The target is a toxin from Enterobacterales.

Target sequence: MYKLSELADEDIYNIASYTIRHFGVTQAKLYHENLAKVFELLAKNPELGAECNWICSDIRRFQYKKHGIYYITLSNDILISRVLHQSIDIDVQDFPEHE

Starting antibody Fv, with heavy (HC) and light (LC) chains each numbered sequentially: VH: QVQLVQSGAEVKKPGASVKVSCKASGYTFTDYGMNWVRQAPGQGLEWMGWINPNSGRTDYAQKVQGRVTMTADTSTSTAYMDLRSLRSDDTAVYYCARELYSRDGRLTMVWGQGTTVTVSS VL: DIVMTQTPLSLSVTPGQPASISCKSSQSYFYVFEKNNLYWYLQKPGQPPQLLIYEVSNRASGVPDRFSGSGSGTDFTLKISRVEAEDVGIYYCMQKFFTRKTFGQGTKVEIK

All structures and outcomes here are computed, and none has been measured in the lab.

## Round 1: HC L100S

HC L100, in CDR-H3, has no steady contact with the target. What happens when it becomes a small, polar serine?

Result: Predicted binding is weaker, so the starting design remains the reference, the best design so far. The model cannot place the variant reliably, and the contacts do not explain the loss.

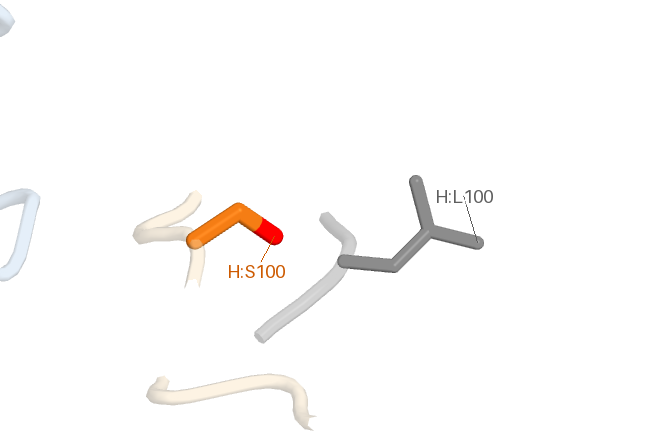
HC L100S overlaid on the reference pose, with the old side chain gray and the new one orange; target residues, blue in close-ups, are too distant to appear. Only one of the repeated predictions is pictured each time, with dashes for its possible hydrogen bonds; a bond that most other predictions lack is treated as absent in the text.

## Round 2: HC R57N

In CDR-H2, HC R57 lies against target E10, forms a salt bridge with it and hydrogen bonds to target N14. How does a shorter, neutral asparagine compare?

Result: The modelled interaction gets stronger, and HC R57N joins the reference. The asparagine hydrogen bonds to target E10, while LC V32 gains contact with target A36. A compact polar group may fit beside this glutamate more easily than a long arginine.

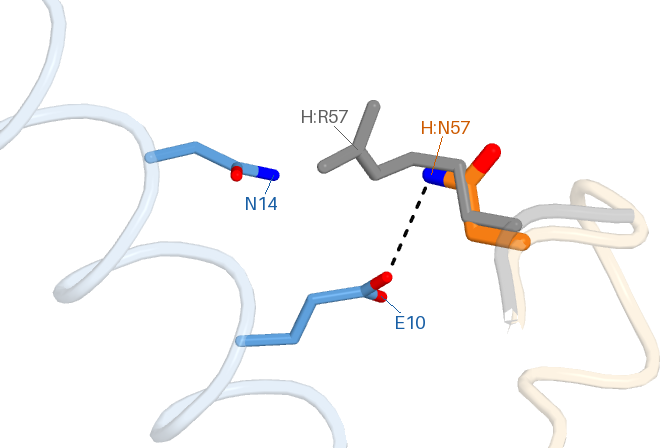
HC R57N with target E10 and N14.

## Round 3: HC Y101L

HC Y101 in CDR-H3 starts out resting against target K3 and L79. What does leucine do in its place?

Result: The variant is far less likely to bind, by the model, and has no dependable pose. Leucine is hydrophobic but probably lacks the reach and broad face that the ring offers these side chains.

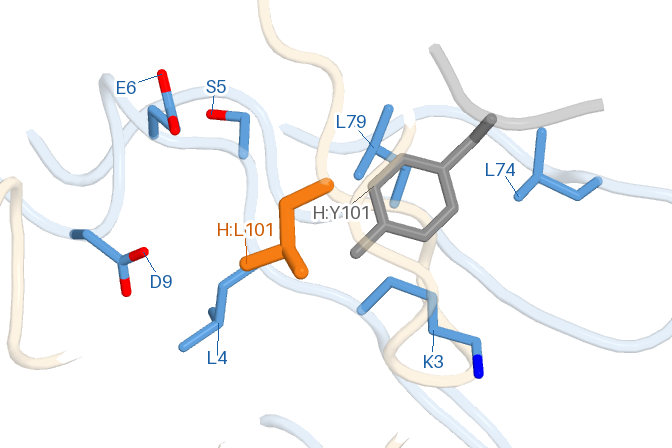
HC Y101L overlaid on the reference pose, with target K3, L79 and nearby residues.

## Round 4: HC N52L

HC N52 in CDR-H2 touches target L7 and hydrogen bonds to target E10. How does leucine, similar in size but nonpolar, fare here?

Result: It scores far below the reference, and the model settles on no clear complex. Leucine cannot donate a hydrogen bond, so it likely puts a greasy group where the glutamate needs a polar partner.

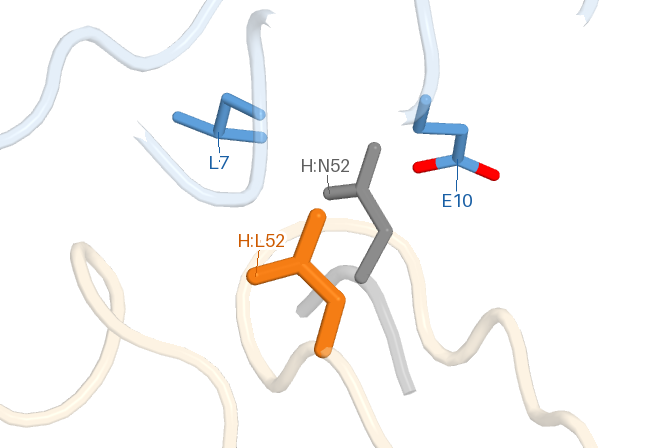
HC N52L with target L7 and E10.

## Round 5: HC Y101Q

What if HC Y101, the CDR-H3 ring beside target K3 and L79, becomes a flexible, polar glutamine?

Result: Predicted binding is much weaker, with no reliable pose. Since both a nonpolar and a polar replacement fall short, the size and shape of the ring seem to matter.

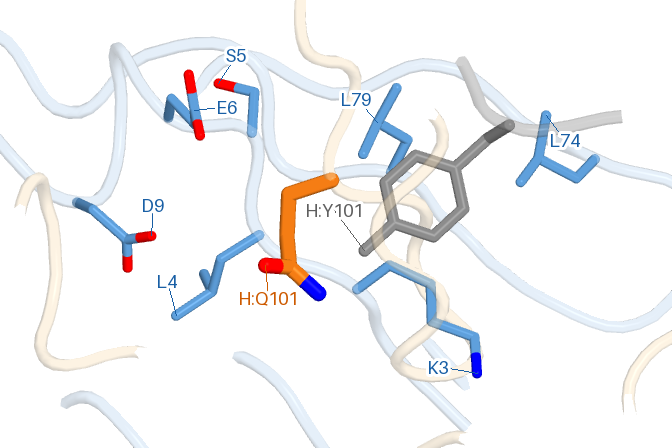
HC Y101Q overlaid on the reference pose, with target K3, L79 and nearby residues.

## Round 6: HC R103Y

HC R103 in CDR-H3 hydrogen bonds to target S75 through its backbone. Does a tyrosine side chain make a difference?

Result: Predicted binding is about the same, and the swap is not kept. The backbone bonds persist, and the ring meets target L74, S75 and H98. HC T30 gains a hydrogen bond to target D94, but HC D31 also comes near that acid. Repulsion there may offset the added contacts.

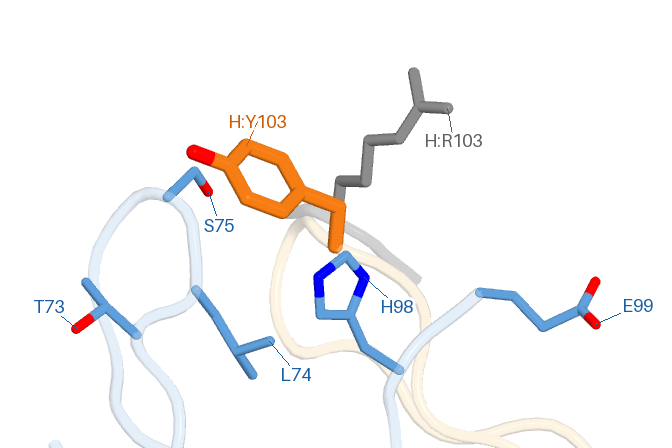
HC R103Y with target T73, L74, S75, H98 and E99.

## Round 7: LC F98L

LC F98 in CDR-L3 sits against target D9, I12 and Y13, along a helix. What follows from trading it for leucine?

Result: The modelled interaction gets far weaker, and the placement becomes uncertain. A shorter, branched side chain may be unable to reach across this stretch of helix.

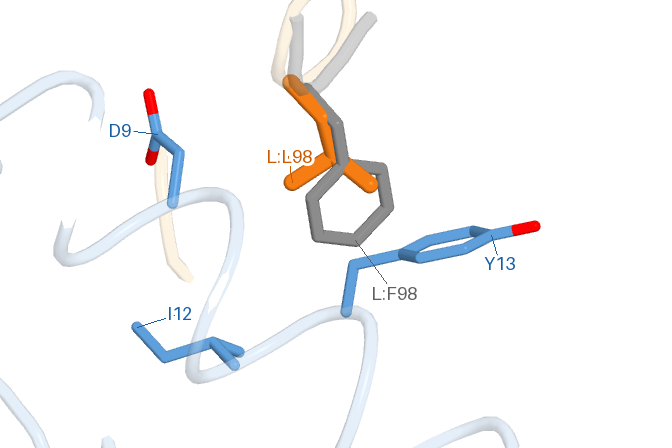
LC F98L with target D9, I12 and Y13.

## Round 8: HC T28Q

HC T28 in CDR-H1 makes no consistent target contact. What does a longer glutamine do?

Result: The variant scores about level with the reference, which stays as it is. Glutamine finds no steady partner either, probably because the position lies outside the main interface.

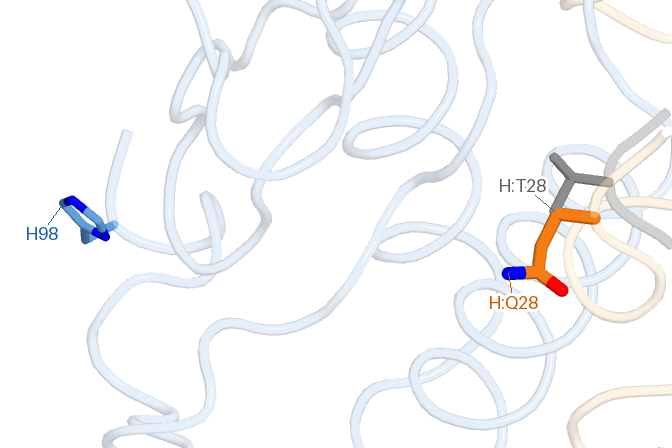
HC T28Q with target H98.

## Round 9: HC and LC unchanged except LC F98D

How does the helical patch of target D9, I12 and Y13 respond when its partner, LC F98, becomes aspartate?

Result: By the model, this variant is much less likely to bind, and no trustworthy pose emerges. Aspartate gives up the ring's reach and would put a negative charge near target D9, both plausible costs.

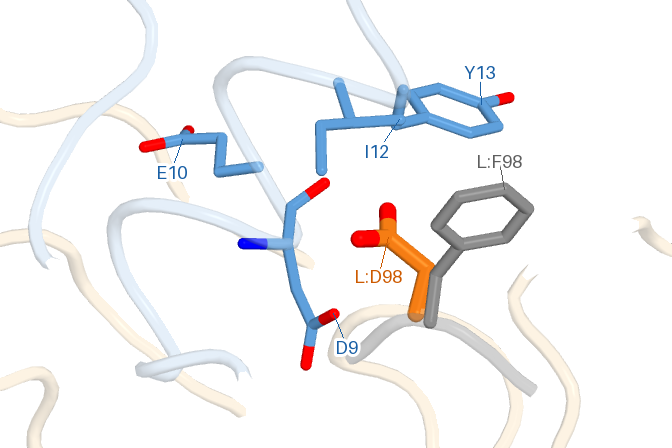
LC F98D with target D9, E10, I12 and Y13.

## Round 10: HC W50Y/LC Y54F

HC W50 in CDR-H2 contacts target E6, L7 and E10, with a hydrogen bond to E6. LC Y54, in the framework, only grazes target K3. What comes of swapping them to tyrosine and phenylalanine, respectively?

Result: The modelled interaction is essentially unchanged, and neither swap is carried forward. HC Y50 leans on target E6 and hydrogen bonds to E10. LC F54 still grazes target K3, and LC F98 loses contact with target D9. One hydrogen bond may stand in for the other, though the two swaps cannot be judged separately.

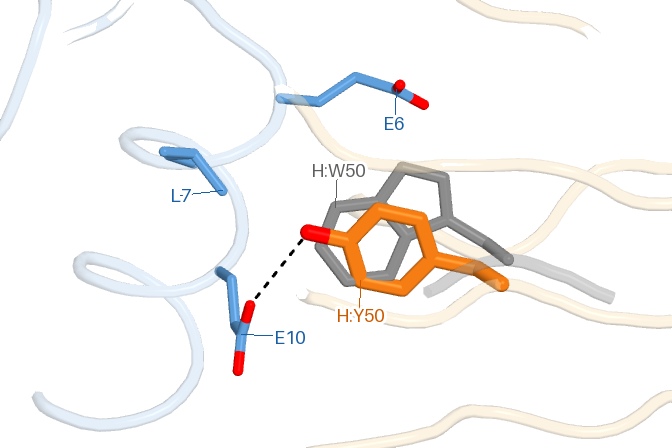
HC W50Y with target E6, L7 and E10.

## Round 11: HC S102V

HC S102 in CDR-H3 just brushes target L74. How does a hydrophobic valine do next to that leucine?

Result: The variant scores far below the reference and cannot be placed with confidence. So slight a contact does not explain the drop. Perhaps the branched side chain disturbs the loop between HC Y101 and R103.

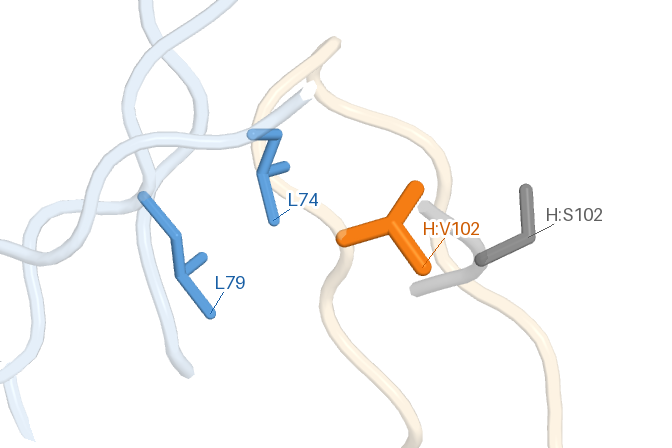
HC S102V overlaid on the reference pose, with target L74 and L79.

## Round 12: HC Y32K/L100S

HC Y32 in CDR-H1 makes glancing contact with target L7, and HC L100 in CDR-H3 has no steady partner. What happens with lysine at the first position and serine at the second?

Result: Predicted binding is stronger, and both swaps enter the reference. HC K32 hydrogen bonds to the backbone of target E97, and HC S100 sits against target E99. That terminal glutamate also gains a salt bridge from HC R98 and a hydrogen bond from HC T108, while HC R103 loses a backbone bond to target S75.

The likely benefit is a hold on the target's acidic tail. HC L100S alone scored below the start, so its effect may depend on the residues around it.

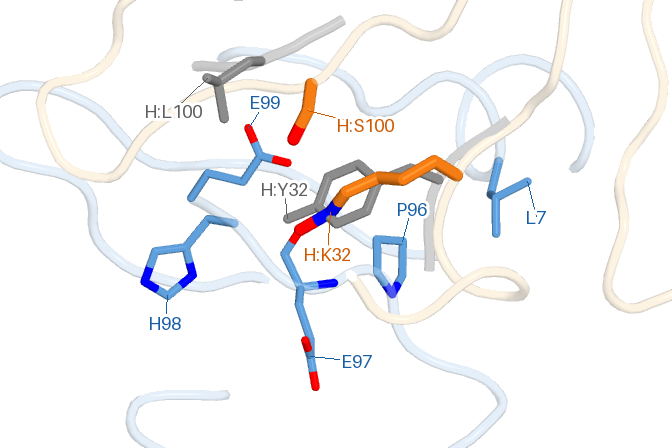
HC Y32K/L100S with target L7, P96, E97, H98 and E99.

## Round 13: HC D31S

HC D31 in CDR-H1 now lies along target F95, P96 and E97. It hydrogen bonds to the backbone of E97 and sits near its negative charge. What does serine change?

Result: The design is more likely to bind, by the model, and becomes the reference. HC S31 only skims target L7, D94 and P96. HC R103 regains its bond to target S75, and HC T108 loses its bond to target E99. Removing an acid beside the acidic tail seems to outweigh the lost contacts.

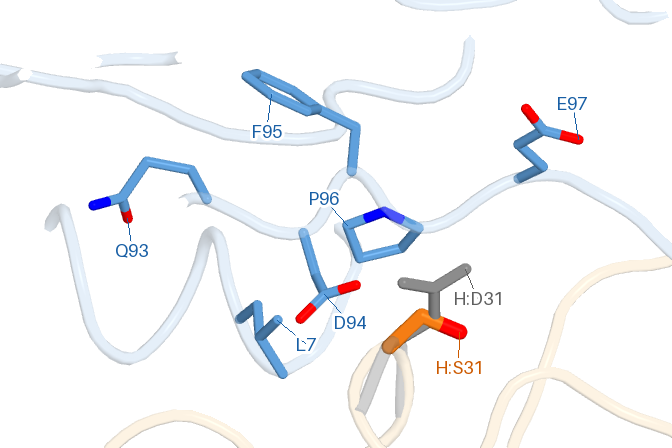
HC D31S with target L7 and the stretch from Q93 to E97.

## Round 14: LC K101E

LC K101 in CDR-L3 forms a salt bridge with target E6. What is the effect of reversing its charge?

Result: Predicted binding is far weaker, and the model finds no convincing arrangement. The swap probably turns attraction into repulsion, at a spot where HC E99 already brings a negative charge close.

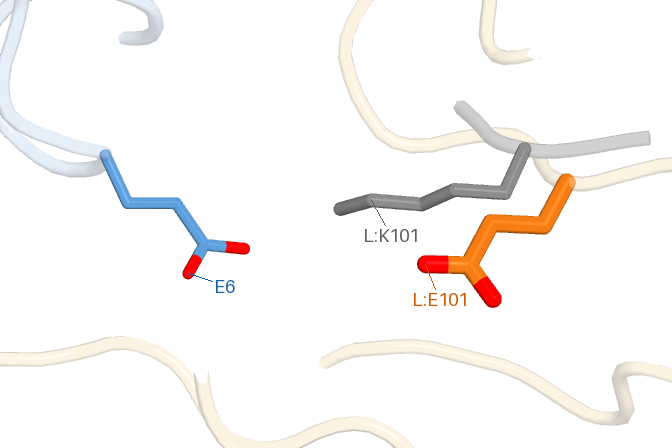
LC K101E with target E6.

## Round 15: LC F98R

LC F98 still rests on target D9, I12 and Y13. How does arginine fare there?

Result: It scores above the reference and is kept. LC R98 forms a salt bridge with target D9 and still lies against Y13. Elsewhere, HC S31 settles against target P96, the HC G33 backbone bonds to target E6, and HC N54 takes over from HC N52 against target L7. HC W50 loses its close packing with target E6 and E10.

Unlike leucine and aspartate, arginine is long, flat at its tip and positive, which plausibly lets it serve both the target's ring and its acid.

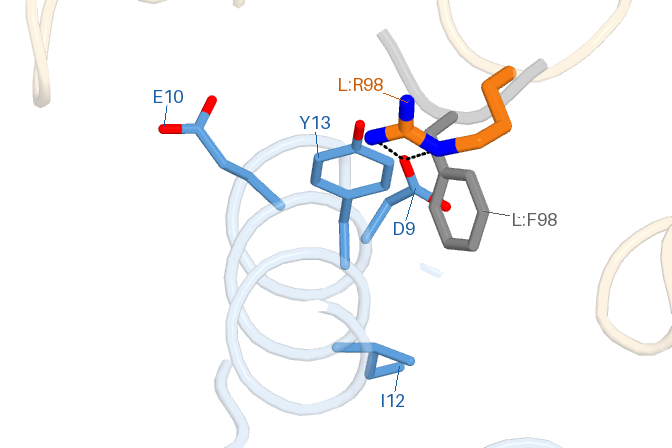
LC F98R with target D9, E10, I12 and Y13.

## Round 16: HC K32Y

HC K32 hydrogen bonds to the backbone of target E97. What happens if it returns to tyrosine while HC S100 stays?

Result: The modelled interaction gets weaker, so lysine remains. Tyrosine keeps the backbone bond and adds contact with target P96. HC E99 presses against target E6 and LC R98 against target D9, while HC N54 leaves target L7.

This round isolates a contribution from HC K32 in the current design. Since the hydrogen bond survives, lysine's advantage is probably its positive charge near the acidic tail.

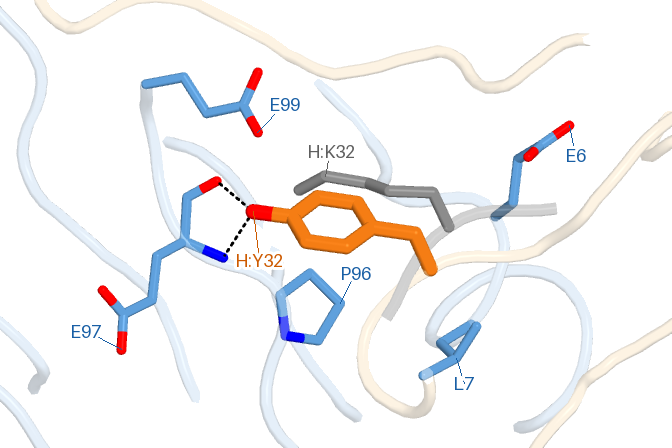
HC K32Y with target E6, L7, P96, E97 and E99.

## The final design

The best design comes from round 15 and carries HC D31S/Y32K/R57N/L100S with LC F98R. Its predicted binding is far stronger than that of the start, and its interface is modelled with confidence.

Final sequence: VH: QVQLVQSGAEVKKPGASVKVSCKASGYTFTSKGMNWVRQAPGQGLEWMGWINPNSGNTDYAQKVQGRVTMTADTSTSTAYMDLRSLRSDDTAVYYCARESYSRDGRLTMVWGQGTTVTVSS VL: DIVMTQTPLSLSVTPGQPASISCKSSQSYFYVFEKNNLYWYLQKPGQPPQLLIYEVSNRASGVPDRFSGSGSGTDFTLKISRVEAEDVGIYYCMQKFRTRKTFGQGTKVEIK

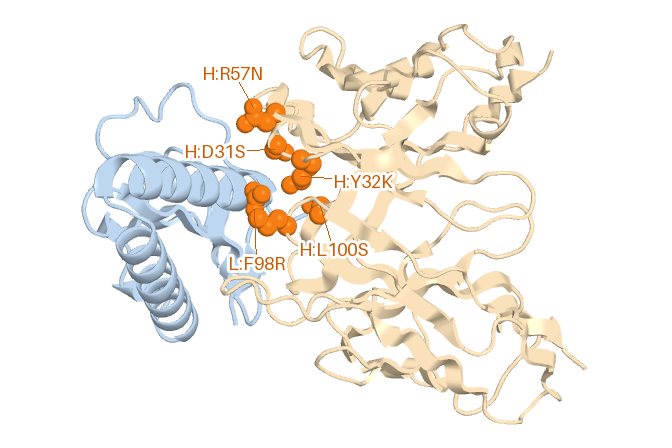
The final complex, with the target pale blue, the binder pale orange and side chains that differ from the start as orange spheres.

## What this target wants

The predictions favor positive and polar partners for the target's acidic helix. That means lysine at LC 101 for target E6, and arginine at LC 98 for target D9 and Y13. Around target E10, compact hydrogen bond donors do well, as with HC N52 and N57. Positive charge is not always preferred, since asparagine scores above arginine at HC 57.

For the acidic tail, the model favors lysine at HC 32 and a small neutral residue at HC 31. In that setting, HC R98 and S100 meet target E99.

In CDR-H3, the predictions support keeping the HC Y101 ring against target K3 and a small serine at HC 102. HC 103 bonds through its backbone and accepts arginine or tyrosine. LC F33 covers a largely hydrophobic patch of target L4, I12, H32, L35, A36 and F39 in both the first and final models, though no swap tests it.

The changes to avoid, by these predictions, are acids at HC 31, LC 98 or LC 101, leucine at HC 52 or LC 98, valine at HC 102, and loss of the ring at HC 101.